# Side-chain swaps in a minibinder against a Bacillota multidrug transporter

The target was a multidrug transporter from Bacillota, or possibly one domain of it.

Target sequence: MEKDWKLFKKKLGGWQEAYMDKLIEEYKDILNSDALSSDKYWALRKKIYEDYKSPGVLARDVSRSNMFIILLGLLRDEAITMDDLDEFSDELKEDIEQFIKQEKTFSAKKSHV

Starting binder, 63 residues: SRRMRRLIRYLRDISKAIKKYAKNGYDPDQIRQLQIGLLAFGLPMIANSNDDDDIEEIRRILA

Modelled complex:
Amino acid sequence: MEKDWKLFKKKLGGWQEAYMDKLIEEYKDILNSDALSSDKYWALRKKIYEDYKSPGVLARDVSRSNMFIILLGLLRDEAITMDDLDEFSDELKEDIEQFIKQEKTFSAKKSHV
Amino acid sequence: SRRMRRLIRYLRDISKAIKKYAKNGYDPDQIRQLQIGLLAFGLPMIANSNDDDDIEEIRRILA
């Protein structure tokens, strides 16, 4: 049974809407600052361009095989937390936590090479 | 084991995503993130595996 996949398809849109609500508040802050109008324009354009790369804004190739990768990206960008995965299988949550732990350990070692 | 085969499937999926992102011209930073994840996840799997077929498959994916 693909319970995790069915949950993921059901929840992804809501997660993305909530994340984009957060981004909209950040854009408002840029526009409300005391900077020059040109500085605000180019900062906003740059911010939007970088933000659309997140799976919280645009999830690429949504499929059973890419679900794991998309979930990792959502967690990295703080579009979701592990609490959002509460209804998902323990197996998936354990695999996600292991991946994140090993990625952090590897990145710490890579700083010496 | 059943867990090892599942983890190898994750590695294959990440490797395929890297190739697809590169072919489609997606952001280099996203590709590099996936590459780091692939190595960070795959290298400990080689160190912890006792199955030569699994080790060879993981090495092929990481190459």

The site was mostly helical. The target offered hydrophobic side chains at Phe68, Ile69, Leu72, Phe99 and Phe106, acidic ones including Asp61, Glu91, Glu94, Asp95 and Glu103, and basic ones at Lys53, Arg60 and Arg76. The binder met them with two helices and the connecting loop.

Every structure and every effect on binding described here came from computation, not experiment. Each mutant carried two swaps and was compared with the running best, initially the starting design.

## Arginine 6 to phenylalanine, glutamine 33 to tryptophan

In the binder's first helix, Arg6 formed salt bridges with target Glu91 and Asp95; in its second, Gln33 lay against target Arg76. This mutant was predicted to bind far more weakly than the running best. It could not be placed reliably on the target. Lost charge pairing or added aromatic bulk may have been responsible.

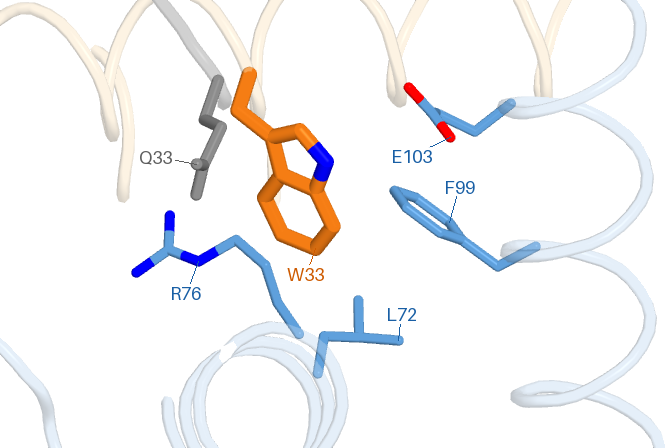
Glutamine 33 to tryptophan, with the old side chain gray, the new one orange, and target Leu72, Arg76, Phe99 and Glu103 blue. Throughout, dashed lines are the polar contacts of just the one model drawn; the text follows the consensus of the predictions, so the two can differ.

## Aspartate 27 to proline, isoleucine 36 to glutamate

The binder's loop residue Asp27 paired with target Lys53, and its second-helix Ile36 touched target Phe106. In the prediction, the mutant underperformed the running best. Pro27 rested against target Lys53 and Arg60, while Glu36 left Phe106 for a salt bridge with target Lys110. That bridge apparently did not repay the loss of both an ion pair and a hydrophobic contact.

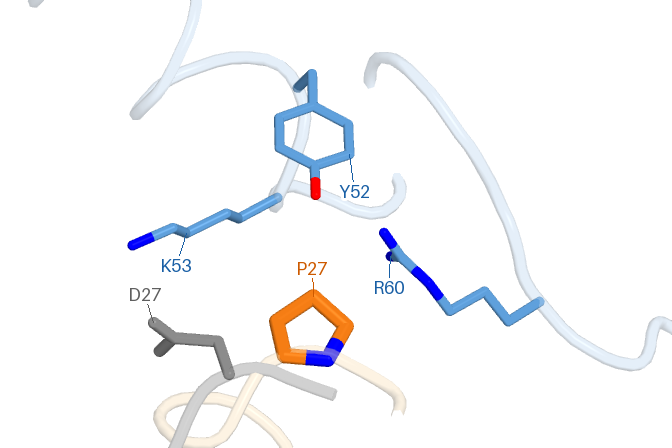
Aspartate 27 to proline, beside target Tyr52, Lys53 and Arg60.

## Glutamine 33 to phenylalanine, leucine 39 to isoleucine

On the binder's second helix, Gln33 met target Arg76 and Leu39 met target Phe106. Predicted affinity was roughly maintained, and the swaps were not kept. Phe33 reached target Leu72, Arg76, Phe99 and Glu103, and Ile39 still met Phe106. Polar links to target Lys53 and Gln98 disappeared, perhaps cancelling the extra packing.

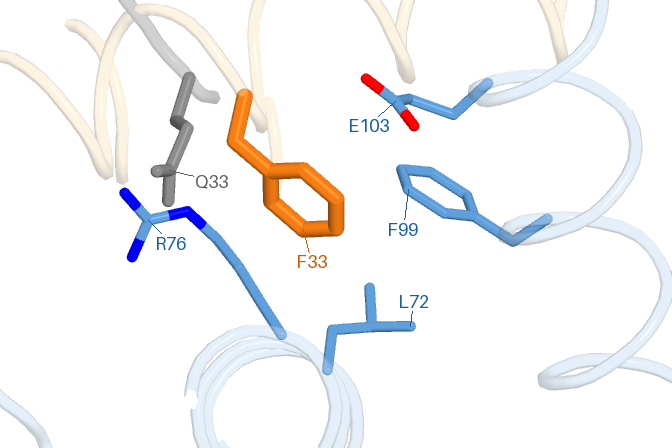
Glutamine 33 to phenylalanine, with target Leu72, Arg76, Phe99 and Glu103.

## Glutamine 33 to glutamate, leucine 39 to asparagine

The same binder positions, facing target Arg76 and Phe106, now received an acid and a small amide. Modelled binding was far weaker, and no dependable arrangement emerged. Although glutamate could in principle pair with arginine, asparagine was probably a poor substitute for leucine against an aromatic ring.

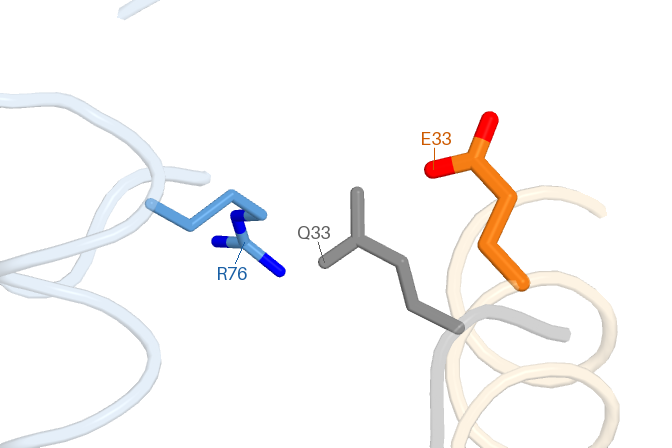
Glutamine 33 to glutamate, near target Arg76.

## Arginine 6 to proline, isoleucine 14 to arginine

Along the binder's first helix, Arg6 bridged to target Glu91 and Asp95, and Ile14 nestled against target Ile69 and Phe99. The pair fell far short of the running best in the calculation, and the complex was left uncertain. Proline tends to disrupt helices and charge is costly among hydrophobic groups, so either swap could have done the damage.

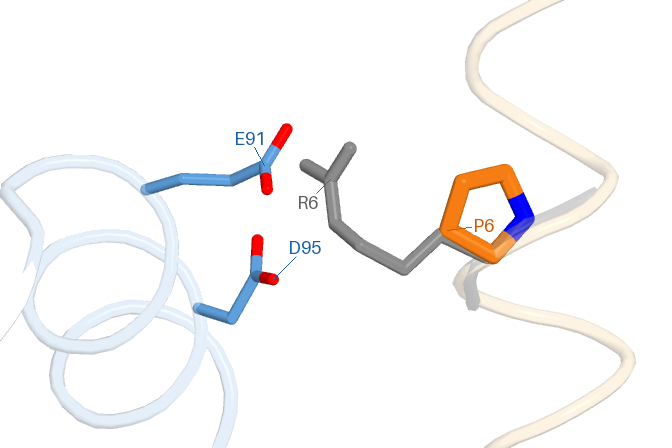
Arginine 6 to proline, overlaid on the earlier design's pose, with target Glu91 and Asp95.

## Arginine 6 to lysine, isoleucine 14 to tryptophan

These swaps kept a positive charge opposite target Glu91 and Asp95 and enlarged the side chain facing target Ile69 and Phe99. Computed affinity dropped sharply. There was no trustworthy structure to inspect, but tryptophan may have been too large, or lysine unable to reproduce arginine's reach.

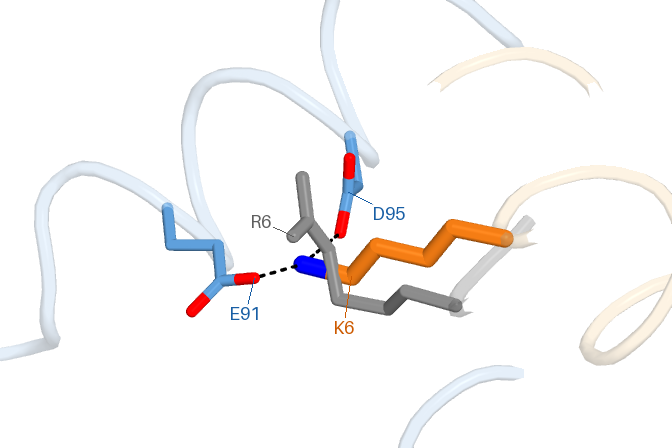
Arginine 6 to lysine, beside target Glu91 and Asp95.

## Aspartate 13 to glutamate, leucine 34 to tyrosine

The binder's first-helix Asp13 lay against target Ser65, while its second-helix Leu34 only grazed target Ile69. The mutant was expected to bind much more weakly than the running best. Its placement was unresolved, so contacts offered no explanation; crowding by two longer side chains was one possibility.

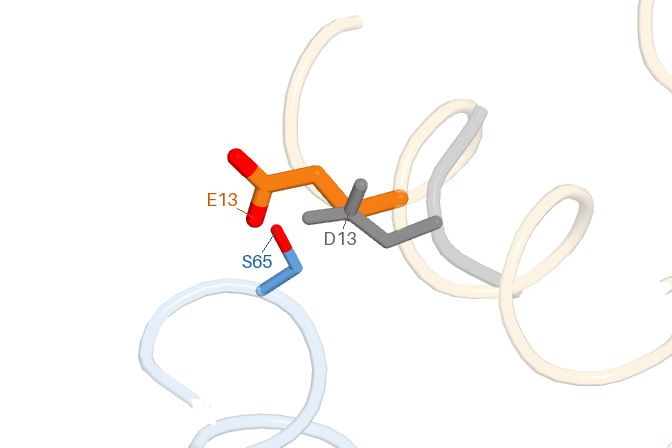
Aspartate 13 to glutamate, near target Ser65.

## Leucine 7 to valine, tyrosine 21 to phenylalanine

In the binder's first helix, Leu7 brushed target Asp95 and Gln98, and Tyr21 leaned on target Arg60. As modelled, this pair underperformed the running best. Val7 made no consistent contact, Phe21 met target Asp61 instead, and binder Arg3 lost its hydrogen bond to target Gln98. The missing hydroxyl or valine's lower helix preference may have mattered.

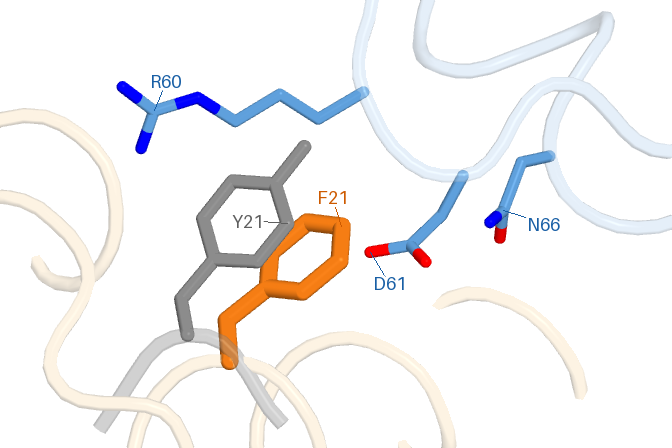
Tyrosine 21 to phenylalanine, with target Arg60, Asp61 and Asn66.

## Arginine 6 to methionine, tyrosine 26 to histidine

Binder Arg6 paired with target Glu91 and Asp95, and Tyr26, in the binder's loop, rested on target Arg60. Predicted affinity decreased greatly, with no convincing bound structure. Neutral methionine cannot form salt bridges, a plausible cause, although the histidine may have contributed.

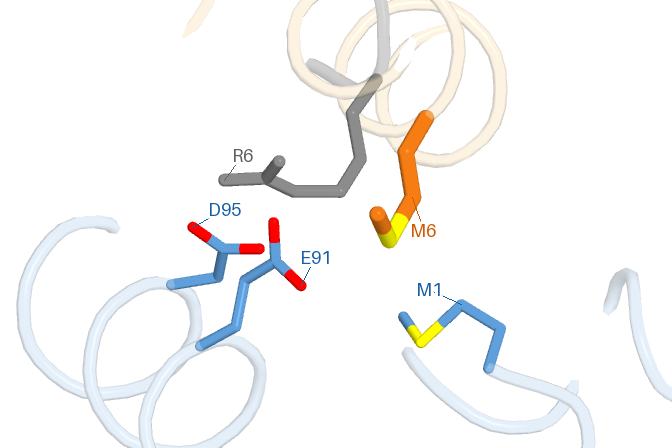
Arginine 6 to methionine, with target Met1, Glu91 and Asp95.

## Isoleucine 36 to leucine, proline 44 to serine

On the binder's second helix, Ile36 touched target Phe106 and Pro44 touched target Gln102. Mutant and running best were predicted to bind about equally, so the starting design stayed. Both contacts survived, and Ser44 added a hydrogen bond to Gln102, possibly offset by the one lost between binder Arg3 and target Gln98.

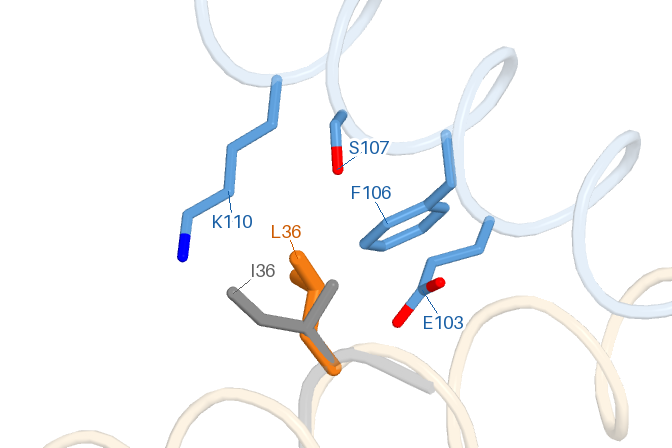
Isoleucine 36 to leucine, with target Glu103, Phe106, Ser107 and Lys110.

## Tyrosine 10 to histidine, aspartate 29 to arginine

The binder's first-helix Tyr10 lay against target Phe68 and hydrogen-bonded to target Asp95; its second-helix Asp29 had no regular partner on the target. In the prediction, this mutant far outperformed the running best, and both swaps were carried forward.

His10 kept tyrosine's contacts, and Arg29 likewise found no regular partner. Elsewhere, binder Arg6 moved a salt bridge from target Glu91 to Glu94, and binder Leu7 and Leu34 settled against target Asp95 and Ile69, respectively. These modest shifts did not explain so large a gain. A smaller ring may have seated the helix better, or the charge reversal may have acted at a distance.

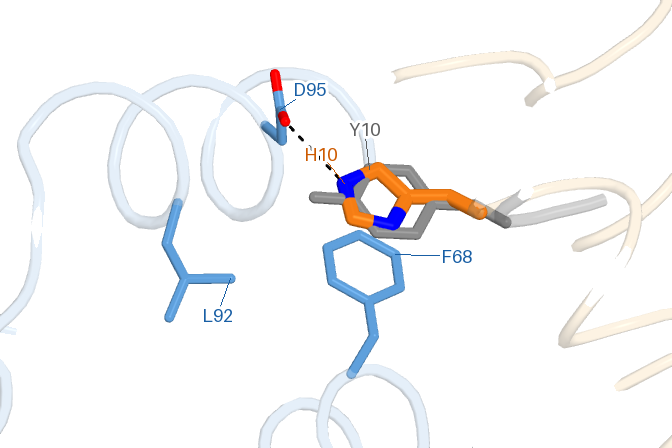
Tyrosine 10 to histidine, beside target Phe68, Leu92 and Asp95.

## Isoleucine 14 to valine, tyrosine 26 to histidine

Binder Ile14 now touched target Phe68, Ile69 and Phe99, while binder Tyr26 still met target Arg60. Computed affinity fell steeply. His26 preserved the Arg60 contact, but Val14 reached only Phe99. An underfilled hydrophobic patch was a likely cause, though histidine 26 had now appeared in two poor mutants and could not be cleared.

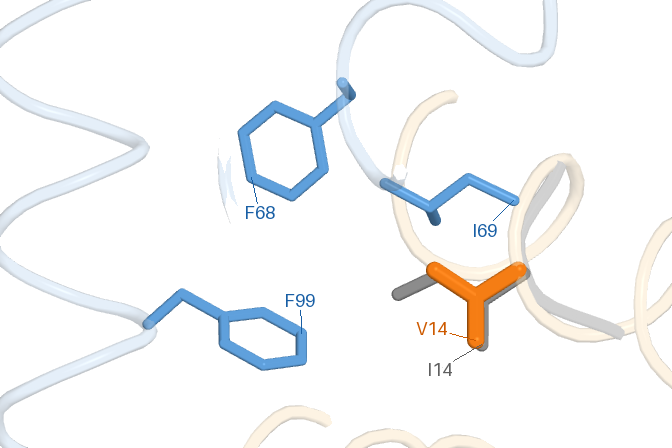
Isoleucine 14 to valine, with target Phe68, Ile69 and Phe99.

## Lysine 20 to serine, glycine 37 to glutamate

The binder's first-helix Lys20 formed a salt bridge with target Asp61, and its second-helix Gly37 scarcely reached target Phe99 and Glu103. Predicted binding was about the same, and neither swap was retained. Ser20 nearly lost touch with Asp61, while Glu37 paired with target Arg76 but sat near the negative Glu103. One salt bridge may simply have replaced another.

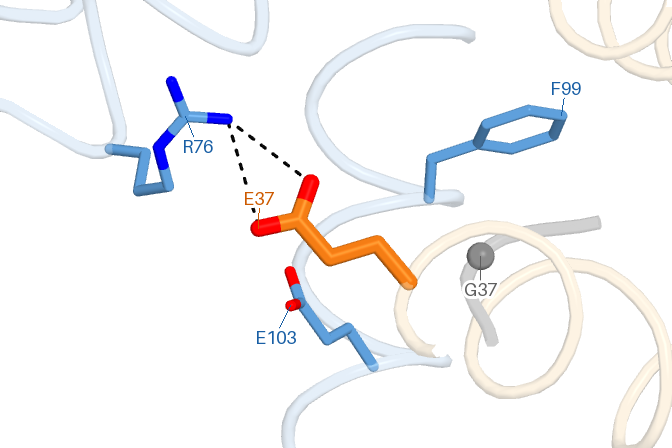
Glycine 37 to glutamate, with target Arg76, Phe99 and Glu103.

## Glutamine 33 to phenylalanine, isoleucine 36 to threonine

Binder Gln33 and Ile36 still lay against target Arg76 and Phe106, respectively. The modelled mutant outperformed the running best and replaced it. Phe33 again spanned target Leu72, Arg76, Phe99 and Glu103, Thr36 touched both Glu103 and Phe106, and binder Ala17 and Tyr21 closed onto target Ile69.

Broader packing probably helped. Yet Phe33 had earlier brought no net gain alongside Ile39, so its partner swap or the altered background evidently mattered too.

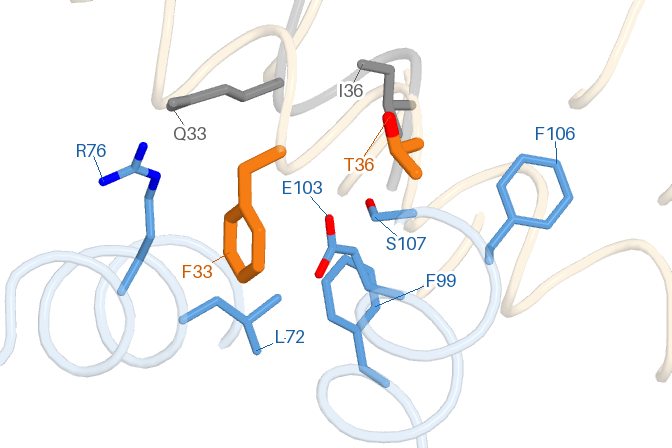
Glutamine 33 to phenylalanine and isoleucine 36 to threonine, with target Leu72, Arg76, Phe99, Glu103 and Phe106.

## Arginine 6 to tyrosine, phenylalanine 41 to isoleucine

Binder Arg6 touched target Glu91 and bridged to Asp95, while Phe41, on the binder's second helix, covered target Gln98 and Phe99. Predicted affinity decreased sharply. Tyr6 touched target Met1 and offered Asp95 only a hydrogen bond; Ile41 met target Phe99 and Gln102. Binder Ile14 also lost target Phe68, suggesting that both charge pairing and central packing suffered.

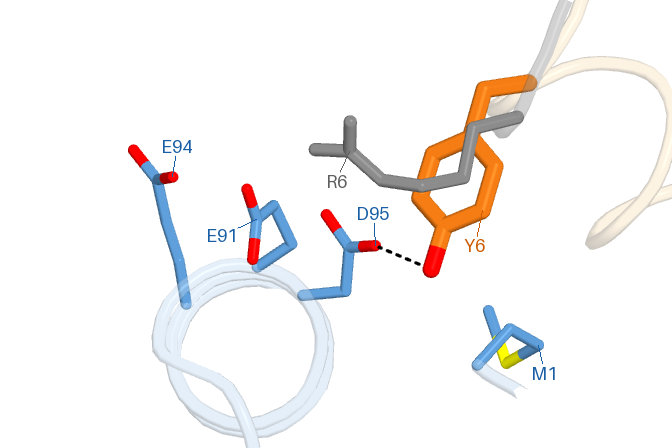
Arginine 6 to tyrosine, with target Met1, Glu91, Glu94 and Asp95.

## Aspartate 13 to histidine, glycine 37 to methionine

Binder Asp13 rested on target Ser65, and binder Gly37 skimmed target Phe99 and Glu103. The mutant was computed to bind far more weakly than the running best. His13 hydrogen-bonded to the Ser65 backbone, and Met37 reached target Leu72, Phe99 and Glu103. However, binder Ile14 lost target Phe68, and binder Ala17 and Tyr21 lost target Ile69. The larger side chains may have bought local contacts by displacing the first helix.

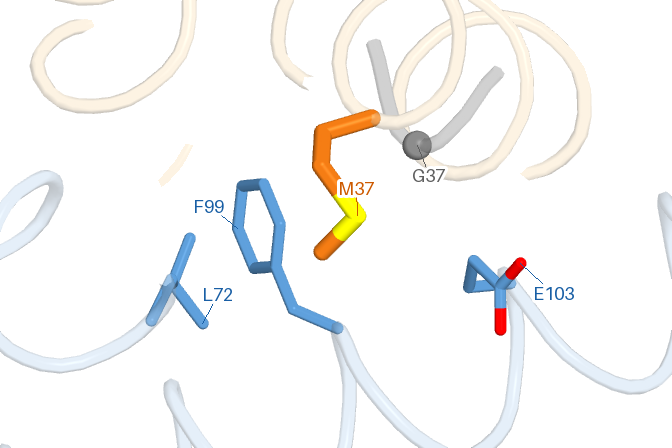
Glycine 37 to methionine, beside target Leu72, Phe99 and Glu103.

## Tyrosine 26 to alanine, proline 44 to tryptophan

Binder Tyr26 leaned on target Arg60, and binder Pro44 now only grazed target Gln102. This pair outperformed the running best in the prediction and was kept. Ala26 still touched Arg60, which gained packing from binder Tyr21 and a hydrogen bond from binder Asn24. Trp44 lay across target Gln98 and Gln102. Extra room around Arg60, the broad indole surface or removal of a helical proline could each have contributed.

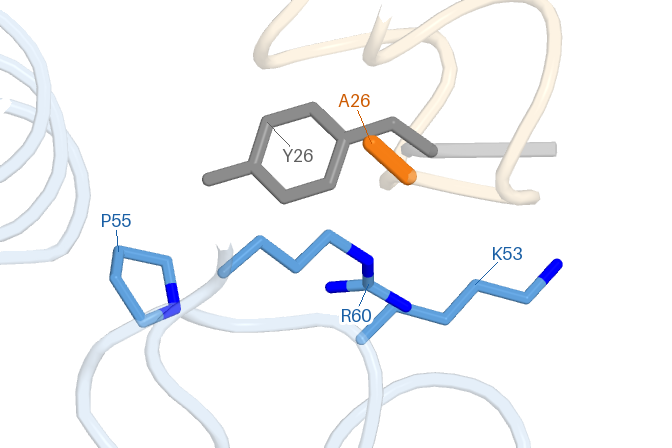
Tyrosine 26 to alanine, with target Lys53, Pro55 and Arg60.

## The resulting design

That last mutant was the best overall, with predicted binding far better than at the start. It carried tyrosine 10 to histidine, tyrosine 26 to alanine, aspartate 29 to arginine, glutamine 33 to phenylalanine, isoleucine 36 to threonine and proline 44 to tryptophan.

Final sequence: SRRMRRLIRHLRDISKAIKKYAKNGADPRQIRFLQTGLLAFGLWMIANSNDDDDIEEIRRILA

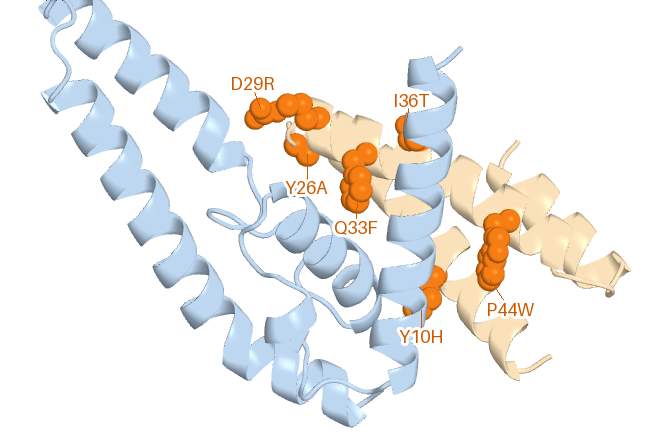
The whole final complex, with the target pale blue, the binder pale orange and side chains that differ from the start as orange spheres.

## What this target wants from a binder

On the binder's first helix, the predictions favored arginine at 6 opposite target Asp95, histidine at 10 against target Phe68 and Asp95, and isoleucine at 14 on target Phe68, Ile69 and Phe99. His10 arrived with Arg29, whose role remained unexplained. In the loop, alanine sufficed at 26.

On the second helix, they favored phenylalanine at 33 across target Leu72 and Phe99, together with threonine at 36. Leucine at 39 against target Phe106, phenylalanine at 41 against target Gln98 and Phe99, and tryptophan at 44 over target Gln98 and Gln102 completed that face.

The predictions disfavored every mutant that replaced binder Arg6 or Ile14, even conservatively, as well as those that enlarged Asp13 or put glutamate at 36 or asparagine at 39. Because swaps came in pairs, these preferences are inferences about single positions. Added contacts appeared most useful when the binder also kept its hold on target Phe68, Ile69 and Phe99.